# Refining a minibinder against a Paenibacillus peroxiredoxin

A tyrosine stood out on the target, a peroxiredoxin family protein from Paenibacillus, in a largely helical site that mixed nonpolar and acidic side chains. All effects on binding described here, like the structures themselves, came from a predictive model and not from experiments.

Target sequence: MLSDTNNKLKEHLREEVFSNWDGTKLKIVPQRFTAYFFITLHCVYCIDLIPYLNEIKQRYLDVDIVLLSSGSQEDHKEMVEYFHWDFPVIEMEKLEMHKHFDVTMHPYMIIVDAERIIHSSTVVYTAEDVLRMYEAHI

Starting binder, 80 residues: NNSFLAIFSANFKDALKALKEIVKDAENLASFELKFLIVKLEKLKSETEDPEEKAEIESMIRKLKEVLEEKKKKKEEEAQ

Predicted complex (target, then binder):
């Protein structure tokens, strides 16, 4: 049951190599609880969420973050330097977010565990929304 | 160091005053900061009914777009 969608996510994460903010290629296969955040840089809610990602990480050090963003590599490099992020920032077009993750709304969050089981898949608007989902599912 | 984003979320009139000062030195902002400010100012403009305040917001948007375009041109020249 979990099941067809879950299996597609597991296969895609295992098989795909993504472009990180620093120009390196990497796989984003989760090793523990991981929150995938899907944003665009034209979305006010996304922009308002971005400054709080470090606070979210600091509140839940055991939960990894992967940011998937439709911005350019240059945008991502600047953001990483500005915010001092220590997590992957993956360049991904909206079409690819839809195609591979079924994500069409932004900001969007998918929480998975180390077995890549989906615990939450939902739109989030604020840091409070995110923390509420973390508390409920982690 | 998230001060301009925090100001923007706190109080519209106080944010506008601070934003005018930030825009004076817009050339020192990173491209993503310029893009974020433009997006937020466009939303603020759509929520503003006072013609004088709307005109001030429009002026800031024009300046930010101009700076962003200059950064883009300079980068293209350096890449040649």

That tyrosine was Y82. From the binder's third helix, F32 lay against it and against target E78, M79 and F83, while binder F36 and V39 covered a patch around target I47. Binder K35, K40 and K75 formed salt bridges with target D75, D48 and E74, respectively. Each design was built on the best one so far, called the parent sequence, and compared with it. Every replacement was in the binder.

## The third helix and the surface around target Y82

F4Y+F32K+V39M was computed to be strongly unfavorable. The binder could not be placed reliably, so its new contacts were unknown. Putting a charge where F32 had met target M79, Y82 and F83 was a plausible cause, though the three replacements could not be separated.

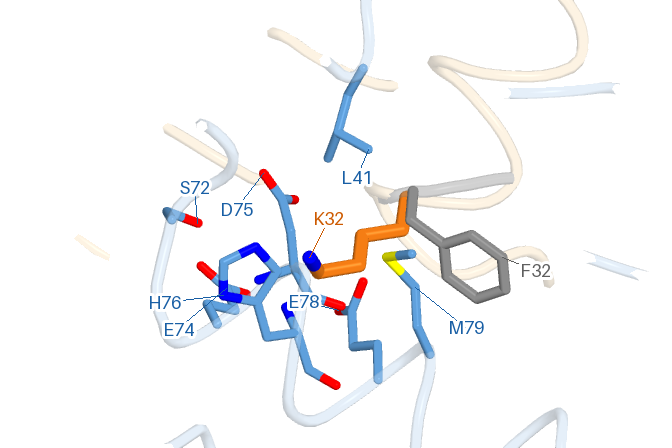
F32K near target D75, E78 and M79, with the variant laid onto the parent's pose, the old side chain gray, the new one orange and target residues blue. In every panel, a dashed line is a polar contact in that particular model; the discussion ignores those that don't recur across predictions.

For N2D+E47D, the predicted effect was neutral, and the parent sequence stayed. Binder N2 had only grazed target Y82, and D2 held no lasting contact. Binder position 47 did not engage the target with either acid.

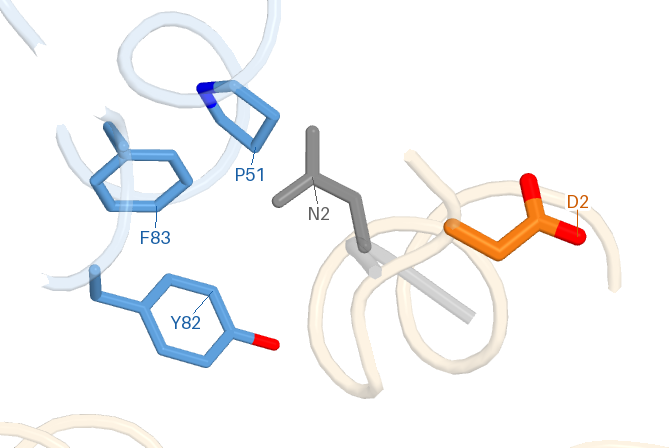
N2D beside target P51, Y82 and F83.

N2I+F4Y+F32D+E33V was predicted to weaken binding greatly. No dependable arrangement of the complex emerged. Binder N2, F4 and E33 had merely brushed target Y82, so suspicion fell on F32D, which traded a well-embedded ring for a negative charge near target E78.

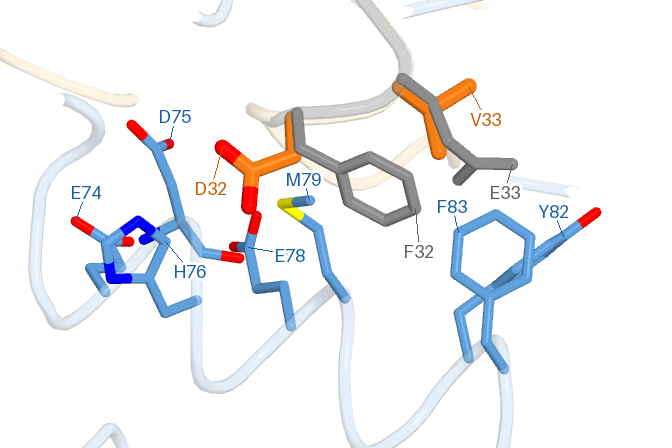
F32D and E33V laid onto the parent's pose, near target E78, M79, Y82 and F83.

With K35L+V39M, the modelled interface deteriorated sharply. Leucine could not keep the salt bridge to target D75. M39 reached further, adding target L41 and C43, but binder F36 lost L41, and the bridge to target D48 passed from binder K40 to K43. The longer methionine may have displaced its neighbors, so its extra contacts were not necessarily a gain.

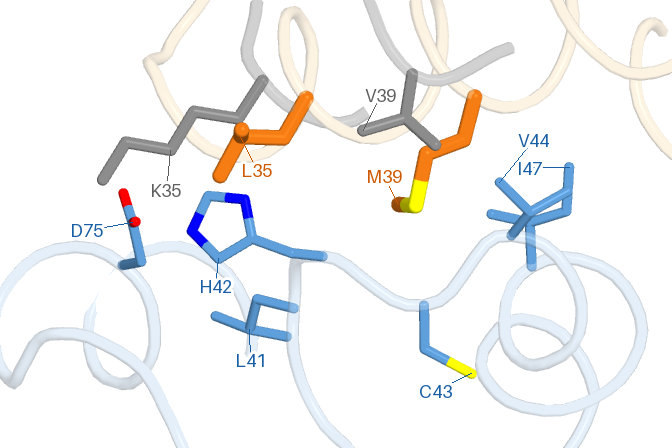
V39M and K35L with target L41, H42, C43, V44, I47 and D75.

A30K+E33Q was superior by the score and became the parent sequence. K30 rested against target E78 as alanine had, and Q33 skimmed Y82 as glutamate had, so these contacts did not explain the gain. Adding a positive charge and removing a negative one may have suited the acidic surroundings.

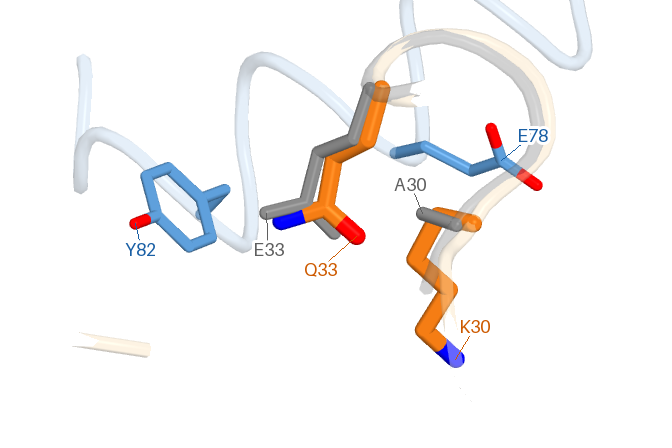
A30K and E33Q next to target E78 and Y82.

N2D+S31I made no appreciable difference to predicted binding and was not kept. Position 2 remained disengaged. I31 lacked the backbone hydrogen bond that S31 had made to target E78. Meanwhile, binder K40 gained packing against target I47 and binder K35 lost its packing against D75, changes that may have balanced out.

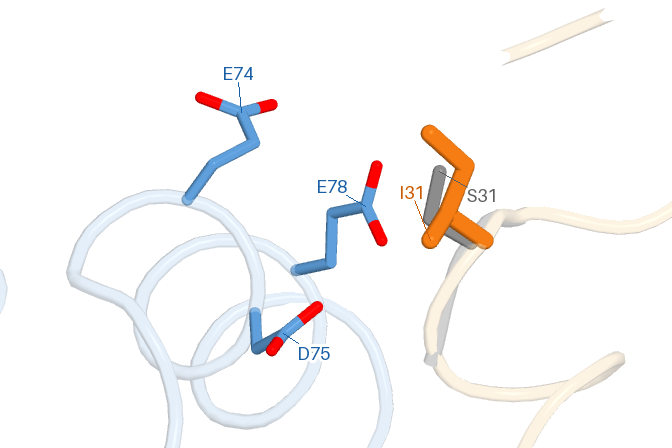
S31I alongside target E74, D75 and E78.

## The first helix and the nonpolar center

The predicted effect of L5F+K43E was negligible, leaving the parent sequence in place. L5 had leaned on target Y82, and the larger F5 also reached I47, P51 and F83. However, binder F4, F8 and K30 lost their packing against target Y82, P51 and E78, respectively, which perhaps cancelled the benefit. Position 43 lay against target V44 with either charge.

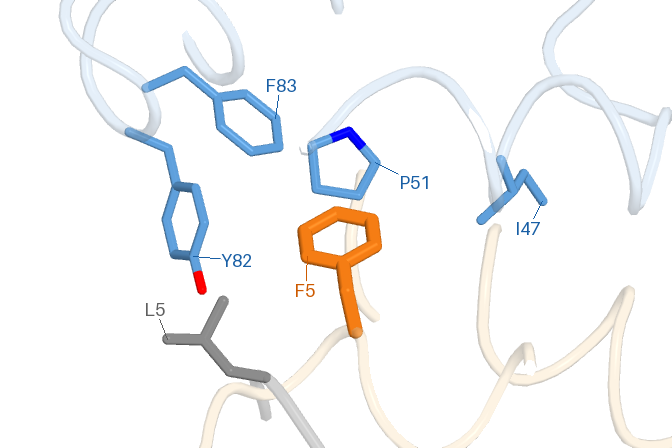
L5F among target I47, P51, Y82 and F83.

K30R+F32M+K75L was far inferior by the score. R30 found a salt bridge with target E81, but L75 gave up the one with E74. M32 kept the backbone hydrogen bond to target E78 while losing D75 and F83, and binder L5 slipped off Y82. A flexible methionine probably filled the space less well than a flat ring, although the lost charge at position 75 may also have mattered.

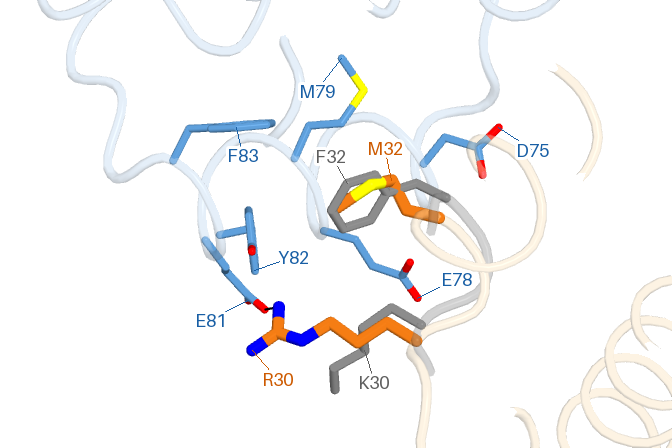
F32M and K30R with target E78, M79, E81, Y82 and F83.

A large loss of binding was predicted for L5A+F32L+V39E+K75R. The model found no trustworthy placement for the binder. Shrinking two side chains that had touched target Y82, while bringing an acid toward V44 and I47, could have eroded the nonpolar center, but no single replacement could be blamed.

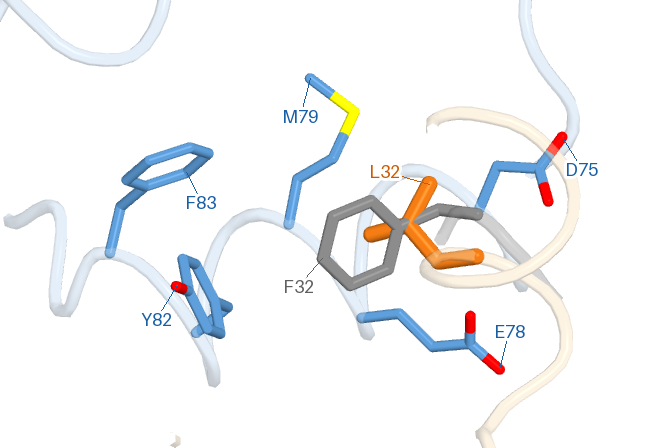
F32L near target D75, E78, M79, Y82 and F83.

F4H+F8W+V39E had a strongly negative predicted effect. E39 made a hydrogen bond to target H42 but lost valine's contact with V44. W8 shifted from target P51 toward V44, H4 and L5 came away from Y82, and binder K30 left E78. A carboxylate is costly to pull out of water, and the new hydrogen bond may not have repaid that cost or the lost packing.

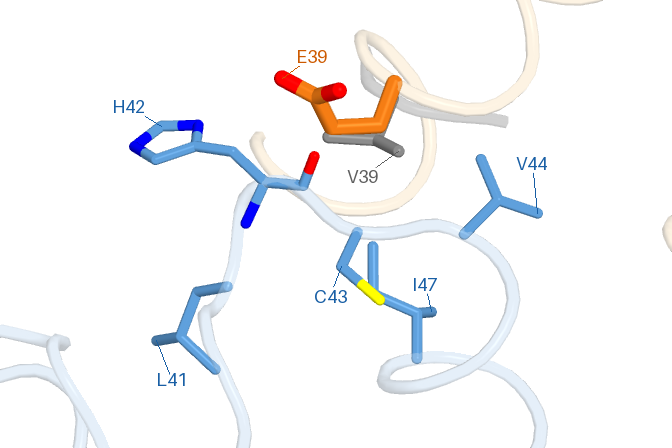
V39E facing target L41, H42, C43, V44 and I47.

L5Y+K40Y was computed to be unfavorable. Y5 met target I47, P51 and F83 instead of Y82, and Y40 exchanged the D48 salt bridge for contact with V44. Binder F4, F8 and K30 lost the same contacts as in the neutral design carrying L5F. That comparison pointed to the missing bridge, or to position 5 leaving Y82, as the likelier cost.

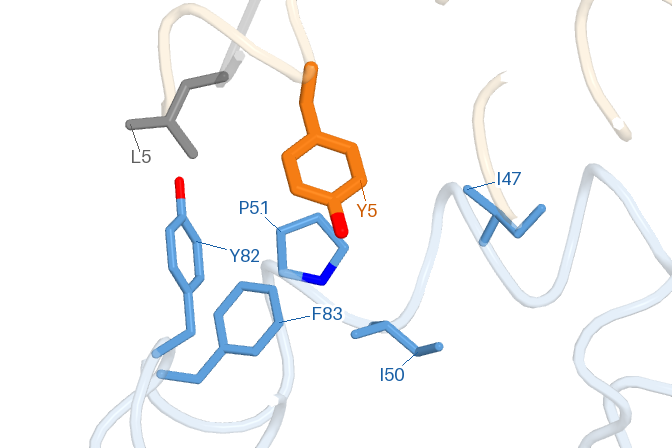
L5Y with target I47, I50, P51, Y82 and F83.

## The polar rim and the neighboring aromatic residues

The modelled interface improved with S9D+S31I+K74E+K75R, and all four replacements entered the parent sequence. D9 gained a hydrogen bond to target Y52. R75 still lay along target E74 but bridged to D75 and E78 instead, plausibly because arginine's broad guanidinium group can span neighboring acids. I31 retained the backbone bond to E78, binder E74 made no lasting contact, and binder K35 lost its packing against D75. The new polar contacts offered a likely explanation, though neither was tested alone.

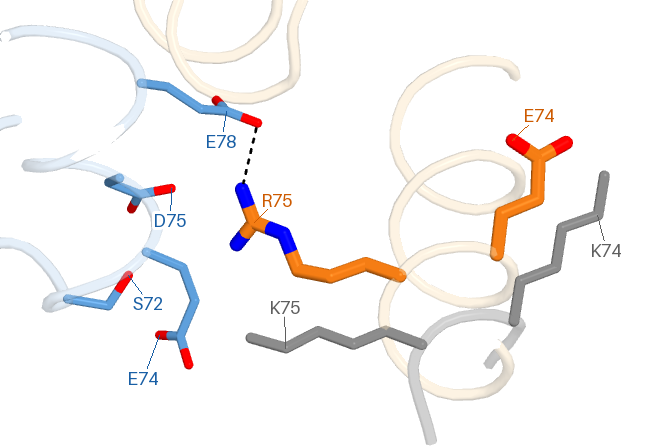
K75R and K74E opposite target S72, E74, D75 and E78.

L5A+F8L+F32H+F36M was predicted to weaken binding severely. The complex no longer had a well-defined geometry. The original side chains had together covered target L41, I47, I50, P51, M79, Y82 and F83, and smaller, more polar or more flexible substitutes presumably could not match that surface.

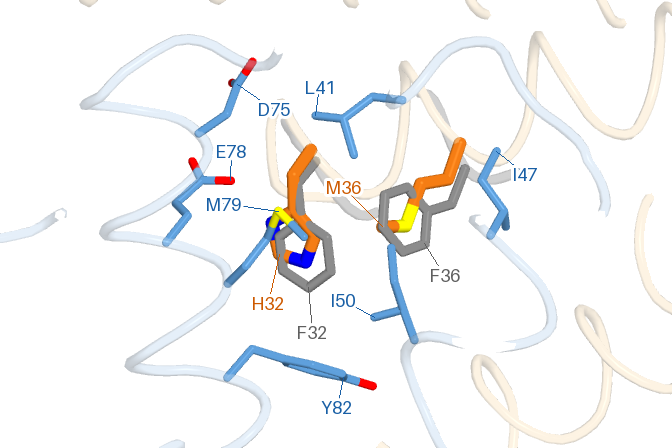
F32H and F36M near target L41, I47, I50, M79 and Y82.

By the score, F4K+F36V+R75S was markedly inferior. Where F36 had reached target L41, I47, I50 and M79, the short V36 reached only I47. K4 left target Y82, S75 lost both salt bridges, and binder V39 lost V44. Nonpolar packing and charge pairing thinned together, so their shares of the cost were unknown.

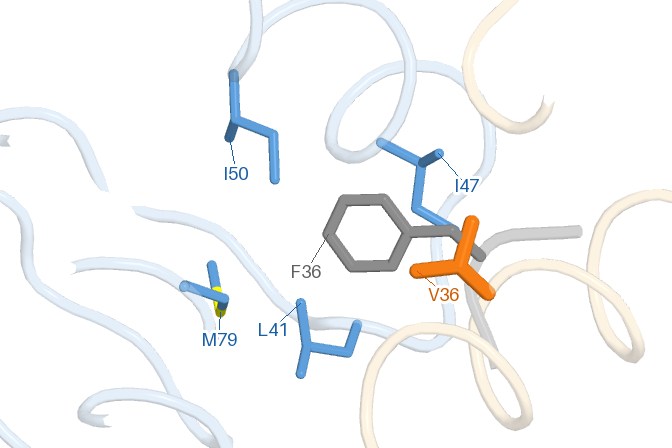
F36V with target L41, I47, I50 and M79.

For N2D+A18I+K72E, the predicted effect was positive, and this design became the parent sequence. D2 formed a hydrogen bond to target Y82 that N2 had lacked, while binder positions 18 and 72 stayed off the target. N2D had appeared in two neutral designs without that bond, so any benefit seemed to depend on context. I18 or E72 might also have acted through the binder's own fold.

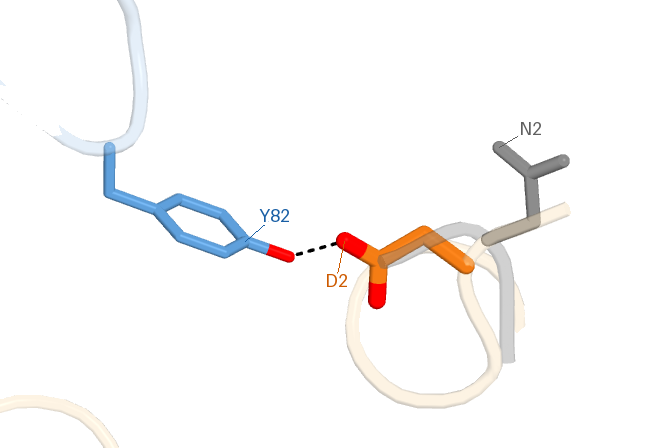
N2D beside target Y82.

F8G+K43E+R75K was computed to be highly unfavorable. G8 lost the ring's contacts with target I47 and P51 and the backbone bond to Y52, and glycine also tends to loosen helices. K75 only brushed target E74, whereas arginine had bonded to S72, D75 and E78. Binder F4 and L5 left Y82 and V39 left V44, although L5 gained P51 and Q33 bonded to Y82. Since K43E had been tolerated earlier, the other two replacements were the stronger suspects.

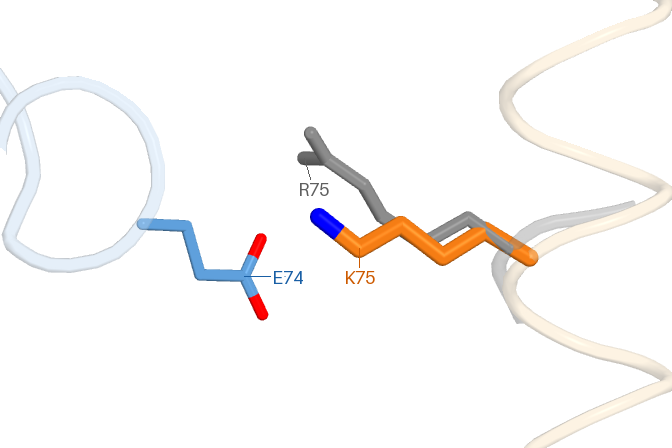
R75K near target E74, with the old binder laid onto the new pose.

F4Y+K30E left predicted binding essentially unchanged and was not carried forward. Y4 lay against target Y82 as phenylalanine had. E30 still touched target E78 but brought like charges together, a cost perhaps offset by new contacts from binder F8 to target D48 and Y52.

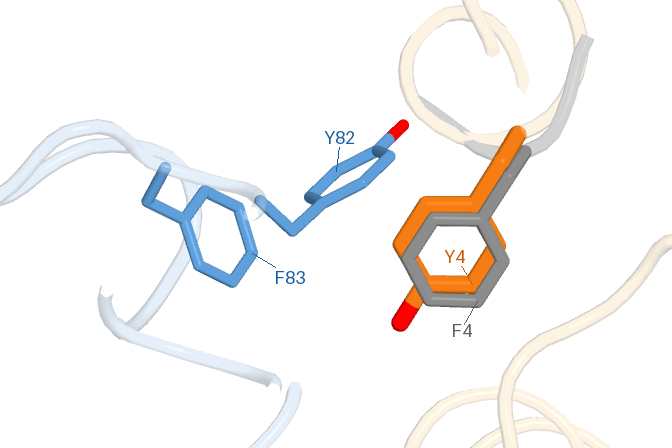
F4Y next to target Y82 and F83.

## The interface as a whole

The best design combined N2D+S9D+A18I+A30K+S31I+E33Q+K72E+K74E+K75R. It was far superior to the start by the score, and its interface was predicted with confidence.

Final sequence: NDSFLAIFDANFKDALKILKEIVKDAENLKIFQLKFLIVKLEKLKSETEDPEEKAEIESMIRKLKEVLEEKEKEREEEAQ

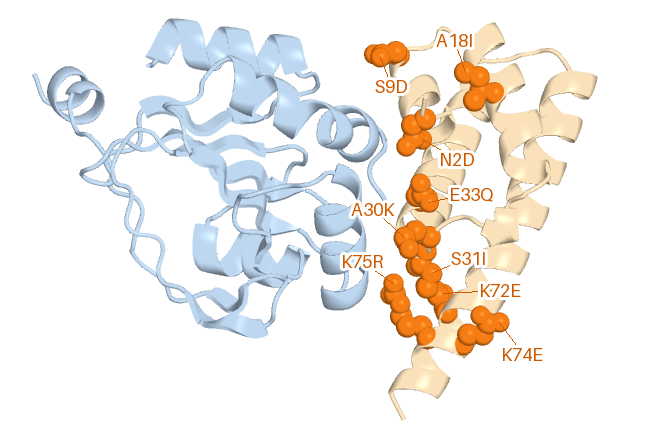
The whole final complex, with the target pale blue, the binder pale orange and side chains that differ from the start as orange spheres.

The predictions favored a nonpolar center on the binder: phenylalanine at position 32 against target M79, Y82 and F83, phenylalanine at 36 over L41, I47 and I50, and a compact valine at 39 beside H42 and V44. The first helix extended this surface, with an aromatic ring at 4 and leucine at 5 on Y82, and phenylalanine at 8 on I47 and P51.

Around that center, they favored positive side chains facing the target's acids: lysine at 35 for D75, lysine at 40 for D48, and arginine at 75 for D75 and E78. Aspartates at 2 and 9 supplied hydrogen bonds to target Y82 and Y52, while binder positions 30 and 43 appeared to tolerate either charge.

Because replacements always came in groups, these preferences remained inferences. On that basis, the predictions argued against replacing F32, shrinking F8 or F36, putting a long or charged side chain at 39, and removing the salt bridges at the rim.